The target is a lysozyme inhibitor LprI-like N-terminal domain-containing protein from Pseudomonas: MMRCLAVLCAVVFSLHASAEDKYSAEYDACVEKSEGITSNLNDCNSKELALQNTRLNESYKAAIGALSDEQKTQLRDAQRLWVKYRDANCFMYYHFSGGTMDQINGAGCMLTMTIDRTEELKWFAETGE

The starting design is a 63-residue minibinder: ELTISELLVKYKSKIDKIAKSIDPDDDDKFMKAAQIQQQLMQAFMSGSDAYKSKFDELLALVD

A model of the two together, with the target as the first chain:
């Protein structure tokens, strides 16, 4: 009986690792209230990006704190490259079409990349201990 | 007068120079600069005048 419950719990953890699962409930509610209006969506995305940047920074500090001096150097180099790649990659969306959807798609790029990097940094922090 | 594209190129070059001046071991400054860079991109994308104050924030960080 108890062994079956433990297996089910492990499977549930694996299923919740996607980027979509990491968006806040506040973001989901904001998007619902936006009615698809671009300025409202931009406000929702701006607030969520502030939250996700906080999570990124917390995860980065935790990873640095858990790593050896050599691994700290490697992670700092990787993080500098990741920031440059993030900006270059998401800049493509800014003027891709010239329309108002460019702003929404750019924010989506920033959100997705930030959430995915946060999960990777958490893995470094947890595994380095 | 500068187009949005020309403005982004101008500020991106300055931002990159400032980011390179940050001590690579100063994690707090690096993370704060990276956050300000993201906020600048959002301000440019939205057409907001807030990018000027965000750029001043970035300059103050390295002073």
């Amino acid at each position: 009986m108890m062994r079956c419950l433990a297996v089910l719990c492990a499977v549930v953890f694996s299923l919740h690792a996607s980027a979509e699962d990491k968006y806040s409930a506040e973001y989901d509610a904001c998007v619902e209230k936006s009615e698809g209006i671009t300025s409202n969506l931009n406000d929702c995305n701006s607030k969520e990006l502030a939250l996700q940047n906080t999570r990124l920074n917390e995860s980065y500090k935790a990873a640095i704190g858990a790593l050896s001096d050599e691994q700290k150097t490697q992670l700092r180099d990787a993080q500098r490259l990741w920031v440059k790649y993030r900006d270059a990659n998401c800049f493509m969306y800014y003027h891709f079409s010239g329309g108002t959807m460019d702003q929404i798609n750019g924010a989506g790029c920033m959100l997705t990349m930030t959430i995915d990097r946060t999960e990777e940094l958490k893995w470094f922090a947890e595994t380095g201990e | 007068e500068l187009t949005i594209s020309e403005l982004l190129v101008k500020y991106k070059s300055k931002i990159d120079k400032i980011a390179k001046s940050i001590d690579p071991d100063d994690d707090d400054k690096f993370m704060k600069a990276a956050q300000i860079q993201q906020q600048l991109m959002q301000a440019f994308m939205s057409g907001s005048d807030a990018y000027k104050s965000k750029f001043d924030e970035l300059l103050a960080l390295v002073d």

The site is mostly helical, and the binder meets it mainly with helix 2. At one end, binder D25, D27 and D28 pair with the target's positive R76 and K61, beside binder F30 and M31. At the other, binder L8, M41 and M45 reach target F91, M110 and Y94.

All structures and binding changes here are computed by a model, not measured. Each trial mutates the best binder so far, called the reference, and is compared with it. Mutations carry forward only where stated.

Trial 1. What does A34L+F44L+M45E do?

Result: It is expected to hurt greatly, and the model finds no reliable placement for the binder. In helix 2, A34 sits against target V83, M45 rests on target Y94, and F44 has no lasting contact. Leucine may crowd position 34, or glutamate may suit the aromatic surface poorly.

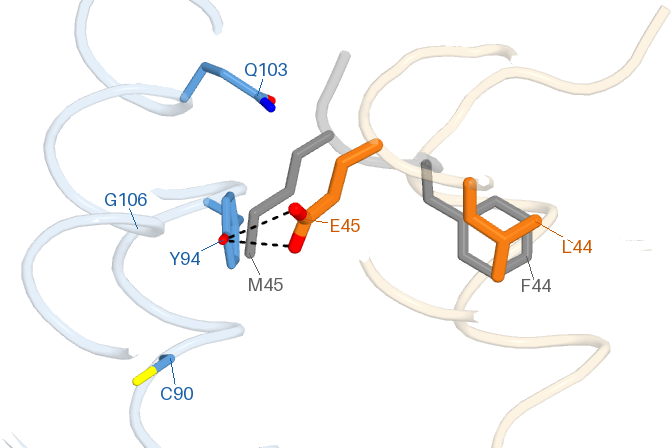
M45E and F44L near target C90, Y94, Q103 and G106, with old side chains gray, new ones orange and target residues blue. Only one of the repeated predictions is pictured each time, with dashes for its possible hydrogen bonds; the text follows the consensus of the predictions, so the two can differ.

Trial 2. How does L8F+M31D fare?

Result: The pair is expected to hurt badly, leaving the complex unresolved. L8 in helix 1 touches target F91, and M31 lies across target N57, Y60 and K61. Short, charged aspartate may fail to replace that packing, though the bulkier F8 could also contribute.

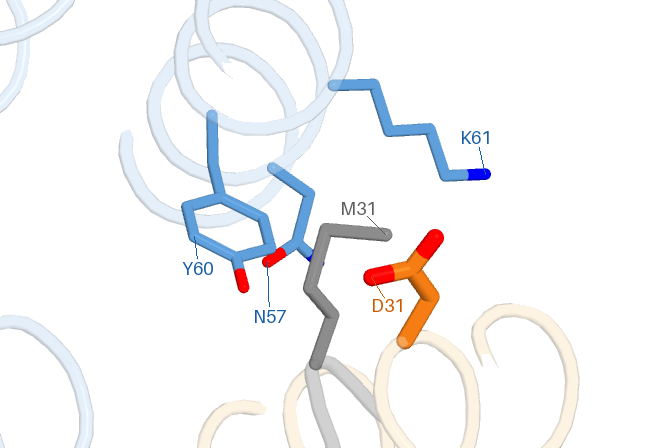
M31D with target N57, Y60 and K61.

Trial 3. What follows from D25L+D27T+A34L?

Result: These are expected to hurt severely, again with no dependable binding geometry. Loop residue D25 and helix residue D27 both lose the charge that pairs them with target R76. A34L, shared with trial 1, is another suspect.

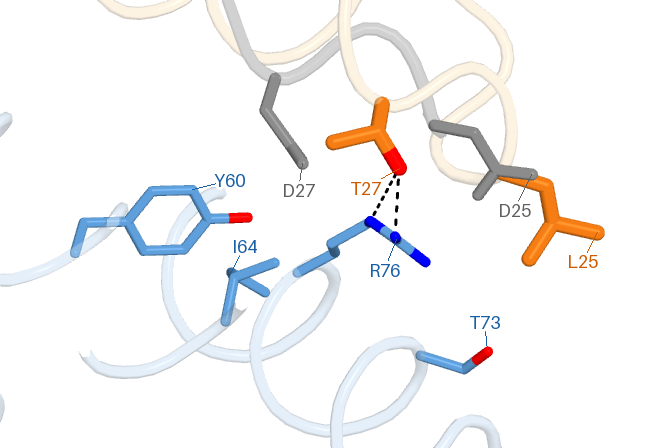
D27T and D25L near target Y60, I64, T73 and R76.

Trial 4. What about L8K+K12P+Q35E?

Result: This set is expected to help, and all three mutations enter the reference. K8 keeps leucine's contact with target F91 and adds target H95. Position 12, in helix 1, stays off the target, and E35 lies against target N53 as glutamine did. Binder D16 gains a salt bridge to target K84 and binder D27 a hydrogen bond to target Y60, while binder Q38 leaves target M110. No single mutation can be credited.

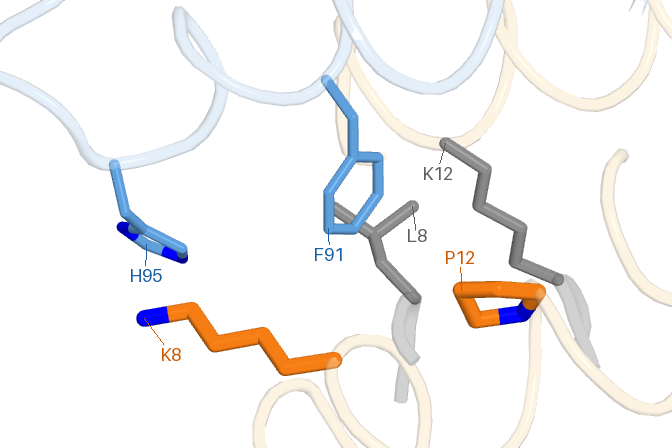
L8K and K12P near target F91 and H95, with the old binder laid onto the new pose.

Trial 5. What is the effect of D23L+M31L?

Result: The pair is expected to hurt. Loop position 23 trades a backbone hydrogen bond with target R80 for a glancing touch. L31 keeps methionine's partners, so the cost may lie in the loop or in a poorer fit of branched leucine.

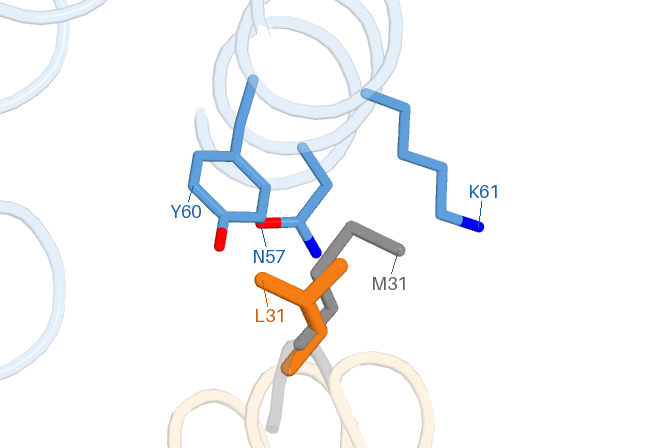
M31L with target N57, Y60 and K61.

Trial 6. What does Q42M do alone?

Result: It is expected to help and is carried forward. In helix 2, glutamine hydrogen-bonds to target S46, whereas methionine settles against target L49, A107 and M110. A flexible, nonpolar chain probably suits this hydrophobic patch better. Nearby, binder Q38 regains target M110 and hydrogen-bonds to target T114.

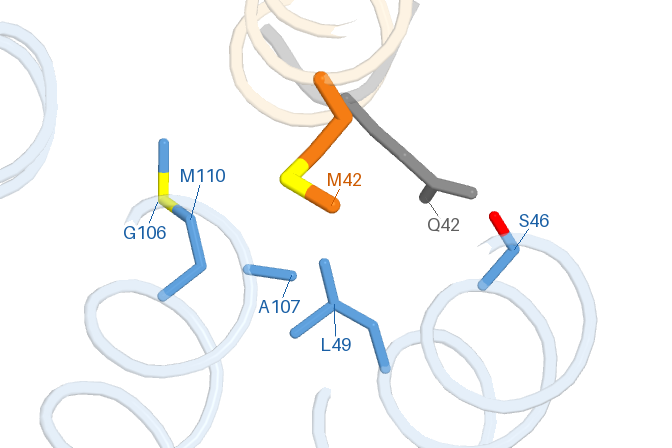
Q42M among target S46, L49, G106, A107 and M110.

Trial 7. How does D28E+E35D+Q37K compare?

Result: It is expected to hurt substantially. K37 turns a faint contact with target D87 into a salt bridge, and D35 hydrogen-bonds to target N53. However, positions 28 and 25 lose their salt bridges to target K61 and R76, and binder M42 leaves target A107 and M110. These losses may outweigh the new polar bonds.

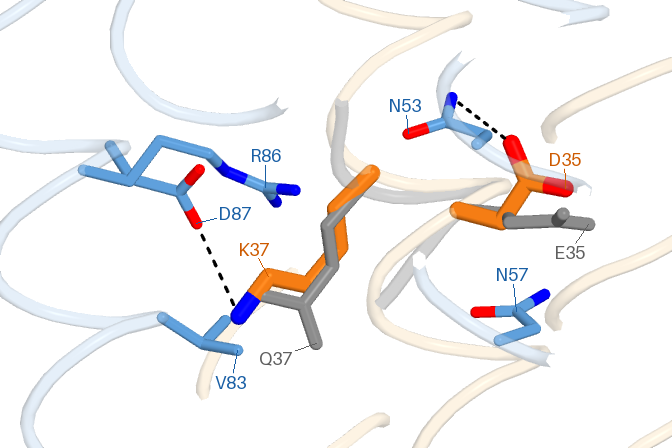
E35D and Q37K near target N53, N57, V83, R86 and D87.

Trial 8. Where does D25E+E35L+S46G lead?

Result: The combination is expected to hurt. The longer E25 touches target R76 without aspartate's salt bridge, and L35 puts a nonpolar group against polar target N53. Binder position 46 remains marginal, although glycine may loosen helix 2. Binder M42 again slips off target A107 and M110.

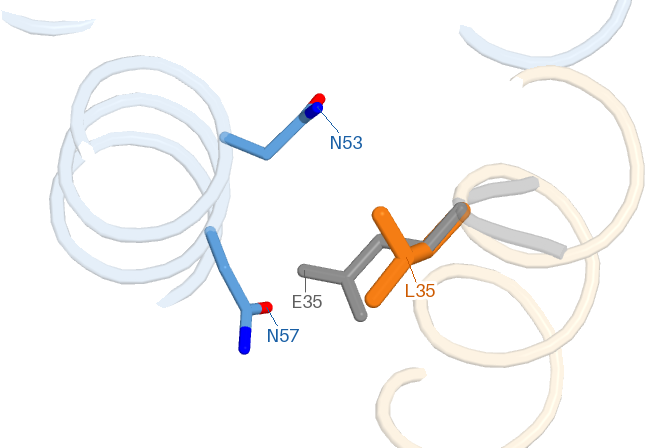
E35L beside target N53 and N57.

Trial 9. What happens with D28E+E35R?

Result: This pair is also expected to hurt. E28 keeps the salt bridge to target K61 this time, but R35 only grazes target N53, and binder D25 loses its bridge to target R76. Long, positive arginine may fit poorly here, though its effect is not isolated.

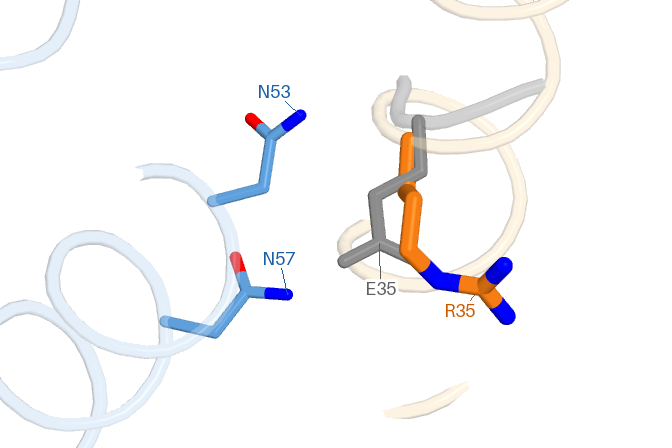
E35R beside target N53 and N57.

Trial 10. And K8E+D27E+S46D?

Result: Together they are expected to hurt heavily. Position 8 has no stable contact in this reference or after mutation, and position 46 stays peripheral. E27 keeps target Y60 and R76 and adds target K61 and I64. Yet binder F30 loses target V83, binder M31 loses target K61, and binder K20 nears the like-charged target K84, suggesting an unfavorable shift.

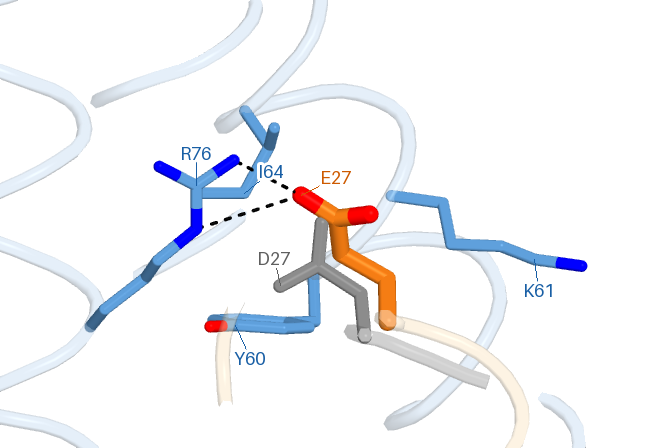
D27E with target Y60, K61, I64 and R76.

Trial 11. What does S5K do?

Result: It is expected to make little difference, so the reference stands. Neither side chain at this helix 1 position engages the target, which probably explains the tolerance.

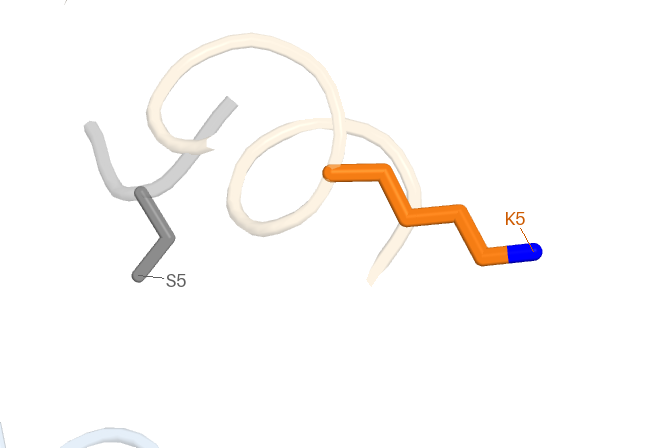
S5K with the old binder laid onto the new pose and no target residue close enough to draw.

Trial 12. How about K8L+D25N+F44Y?

Result: Predicted binding is essentially unchanged, and the set is not kept. L8 restores contact with target F91, and N25 replaces the salt bridge to target R76 with a hydrogen bond. Y44 rests on target F91 and Y94, as F44 now does, while binder M41 loses target M110. The changes may be mild or may cancel.

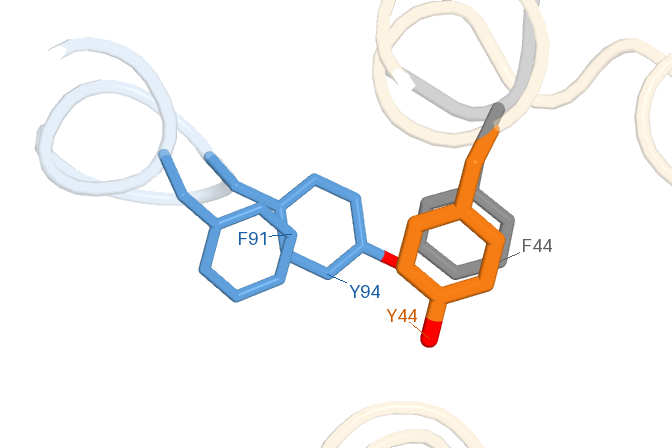
F44Y against target F91 and Y94.

Trial 13. What does E35N do by itself?

Result: This mutation is expected to hurt greatly. Asparagine keeps target N53 and even hydrogen-bonds to target N57, but binder M31, M42 and F44 lose target K61, M110 and F91, respectively. The local contacts do not explain the loss; glutamate's length, charge or stronger helix preference may matter.

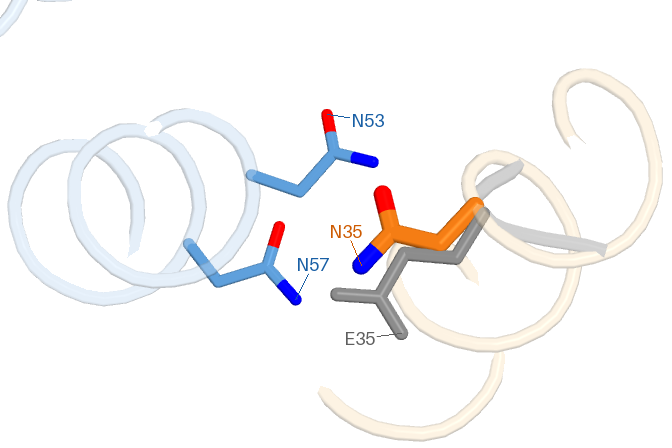
E35N beside target N53 and N57.

Trial 14. What comes of F30N?

Result: It is expected to hurt sharply. The phenylalanine ring nestles among target Y60, Q79, R80 and V83, and small, polar asparagine holds none of them. Distant binder F44 also leaves target F91 and Y94, suggesting that F30 anchors the whole helix.

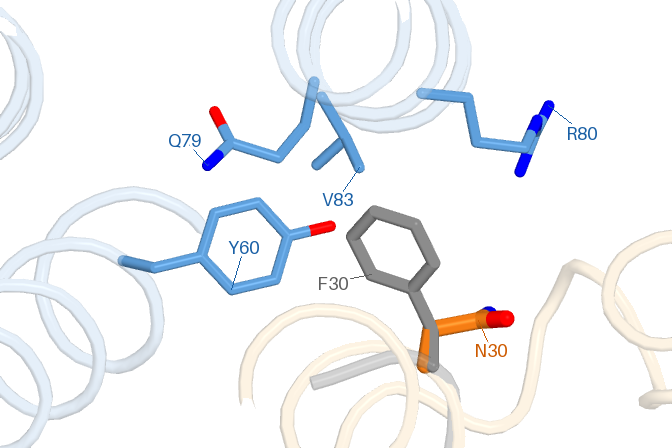
F30N among target Y60, Q79, R80 and V83.

Trial 15. How does I4W+D27G+M42V turn out?

Result: The trio is expected to hurt severely, and the binder cannot be placed with confidence. I4 has no regular target contact to lose. Glycine removes the side chain that meets target Y60 and R76, and valine may be too short for methionine's hydrophobic patch.

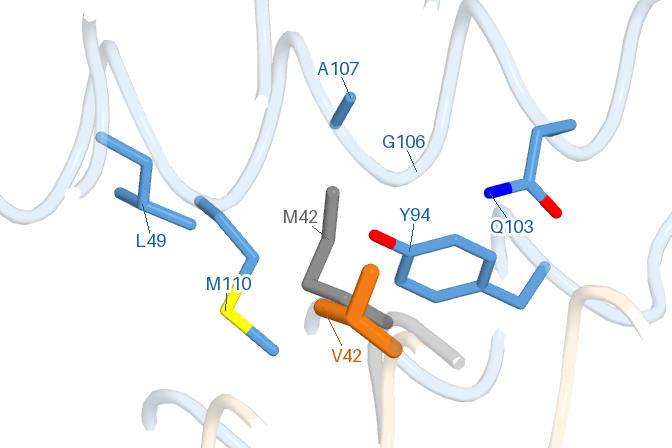
M42V near target L49, Y94, Q103, G106, A107 and M110.

Trial 16. What is the effect of V9E+P12I?

Result: The pair is expected to help, and both mutations are kept. Position 9 stays clear of the target, while isoleucine reaches target F91, which proline did not. Binder L7 joins it there, binder I4 meets target Y94, and the backbone of binder L2 hydrogen-bonds to that tyrosine, although binder F44 leaves it. Removing proline may regularize helix 1, but the two mutations are not tested separately.

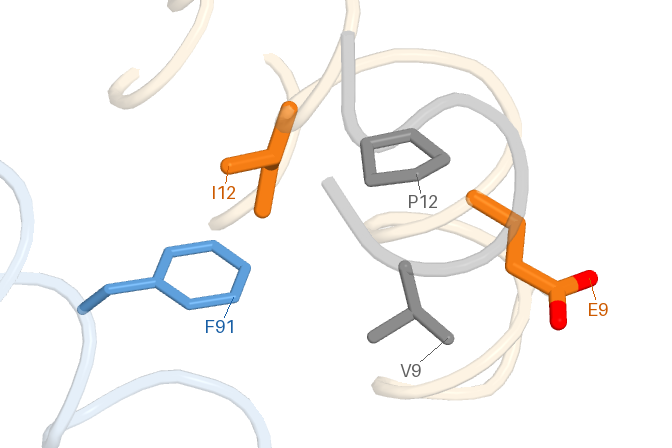
P12I and V9E near target F91, with the old binder laid onto the new pose.

The best design overall carries L8K+V9E+K12I+Q35E+Q42M relative to the start, and is predicted to bind far better, with a confidently modelled interface: ELTISELKEKYISKIDKIAKSIDPDDDDKFMKAAEIQQQLMMAFMSGSDAYKSKFDELLALVD

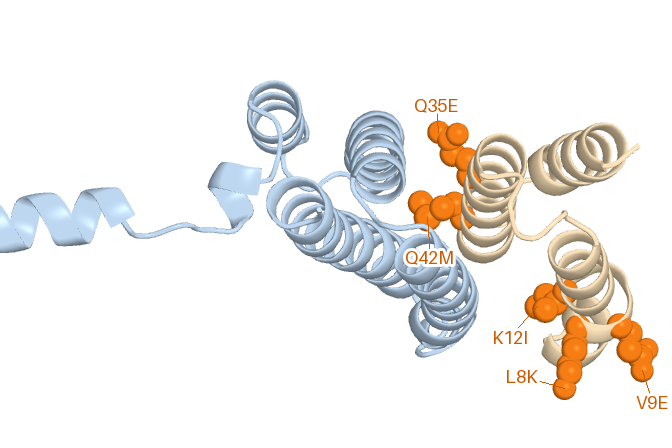
The final complex, with the target pale blue, the binder pale orange and side chains that differ from the start as orange spheres.

For this target, the predictions favor a binder with a large nonpolar ring at 30, a flexible hydrophobic chain at 42 and glutamate at 35, the positions with the clearest single-mutation evidence. Combined mutations suggest keeping M31 against target Y60, a small residue at 34, and aspartates at 27 and 28 facing the positive target R76 and K61. The final model also has binder Q38 hydrogen-bonding to target N53 and T114, with hydrophobic binder I4, L7, I12, M41, F44 and M45 covering the patch around target F91 and Y94.

The predictions argue against short or polar replacements at the hydrophobic anchors, asparagine at 35, and new polar bonds that come at the expense of existing packing.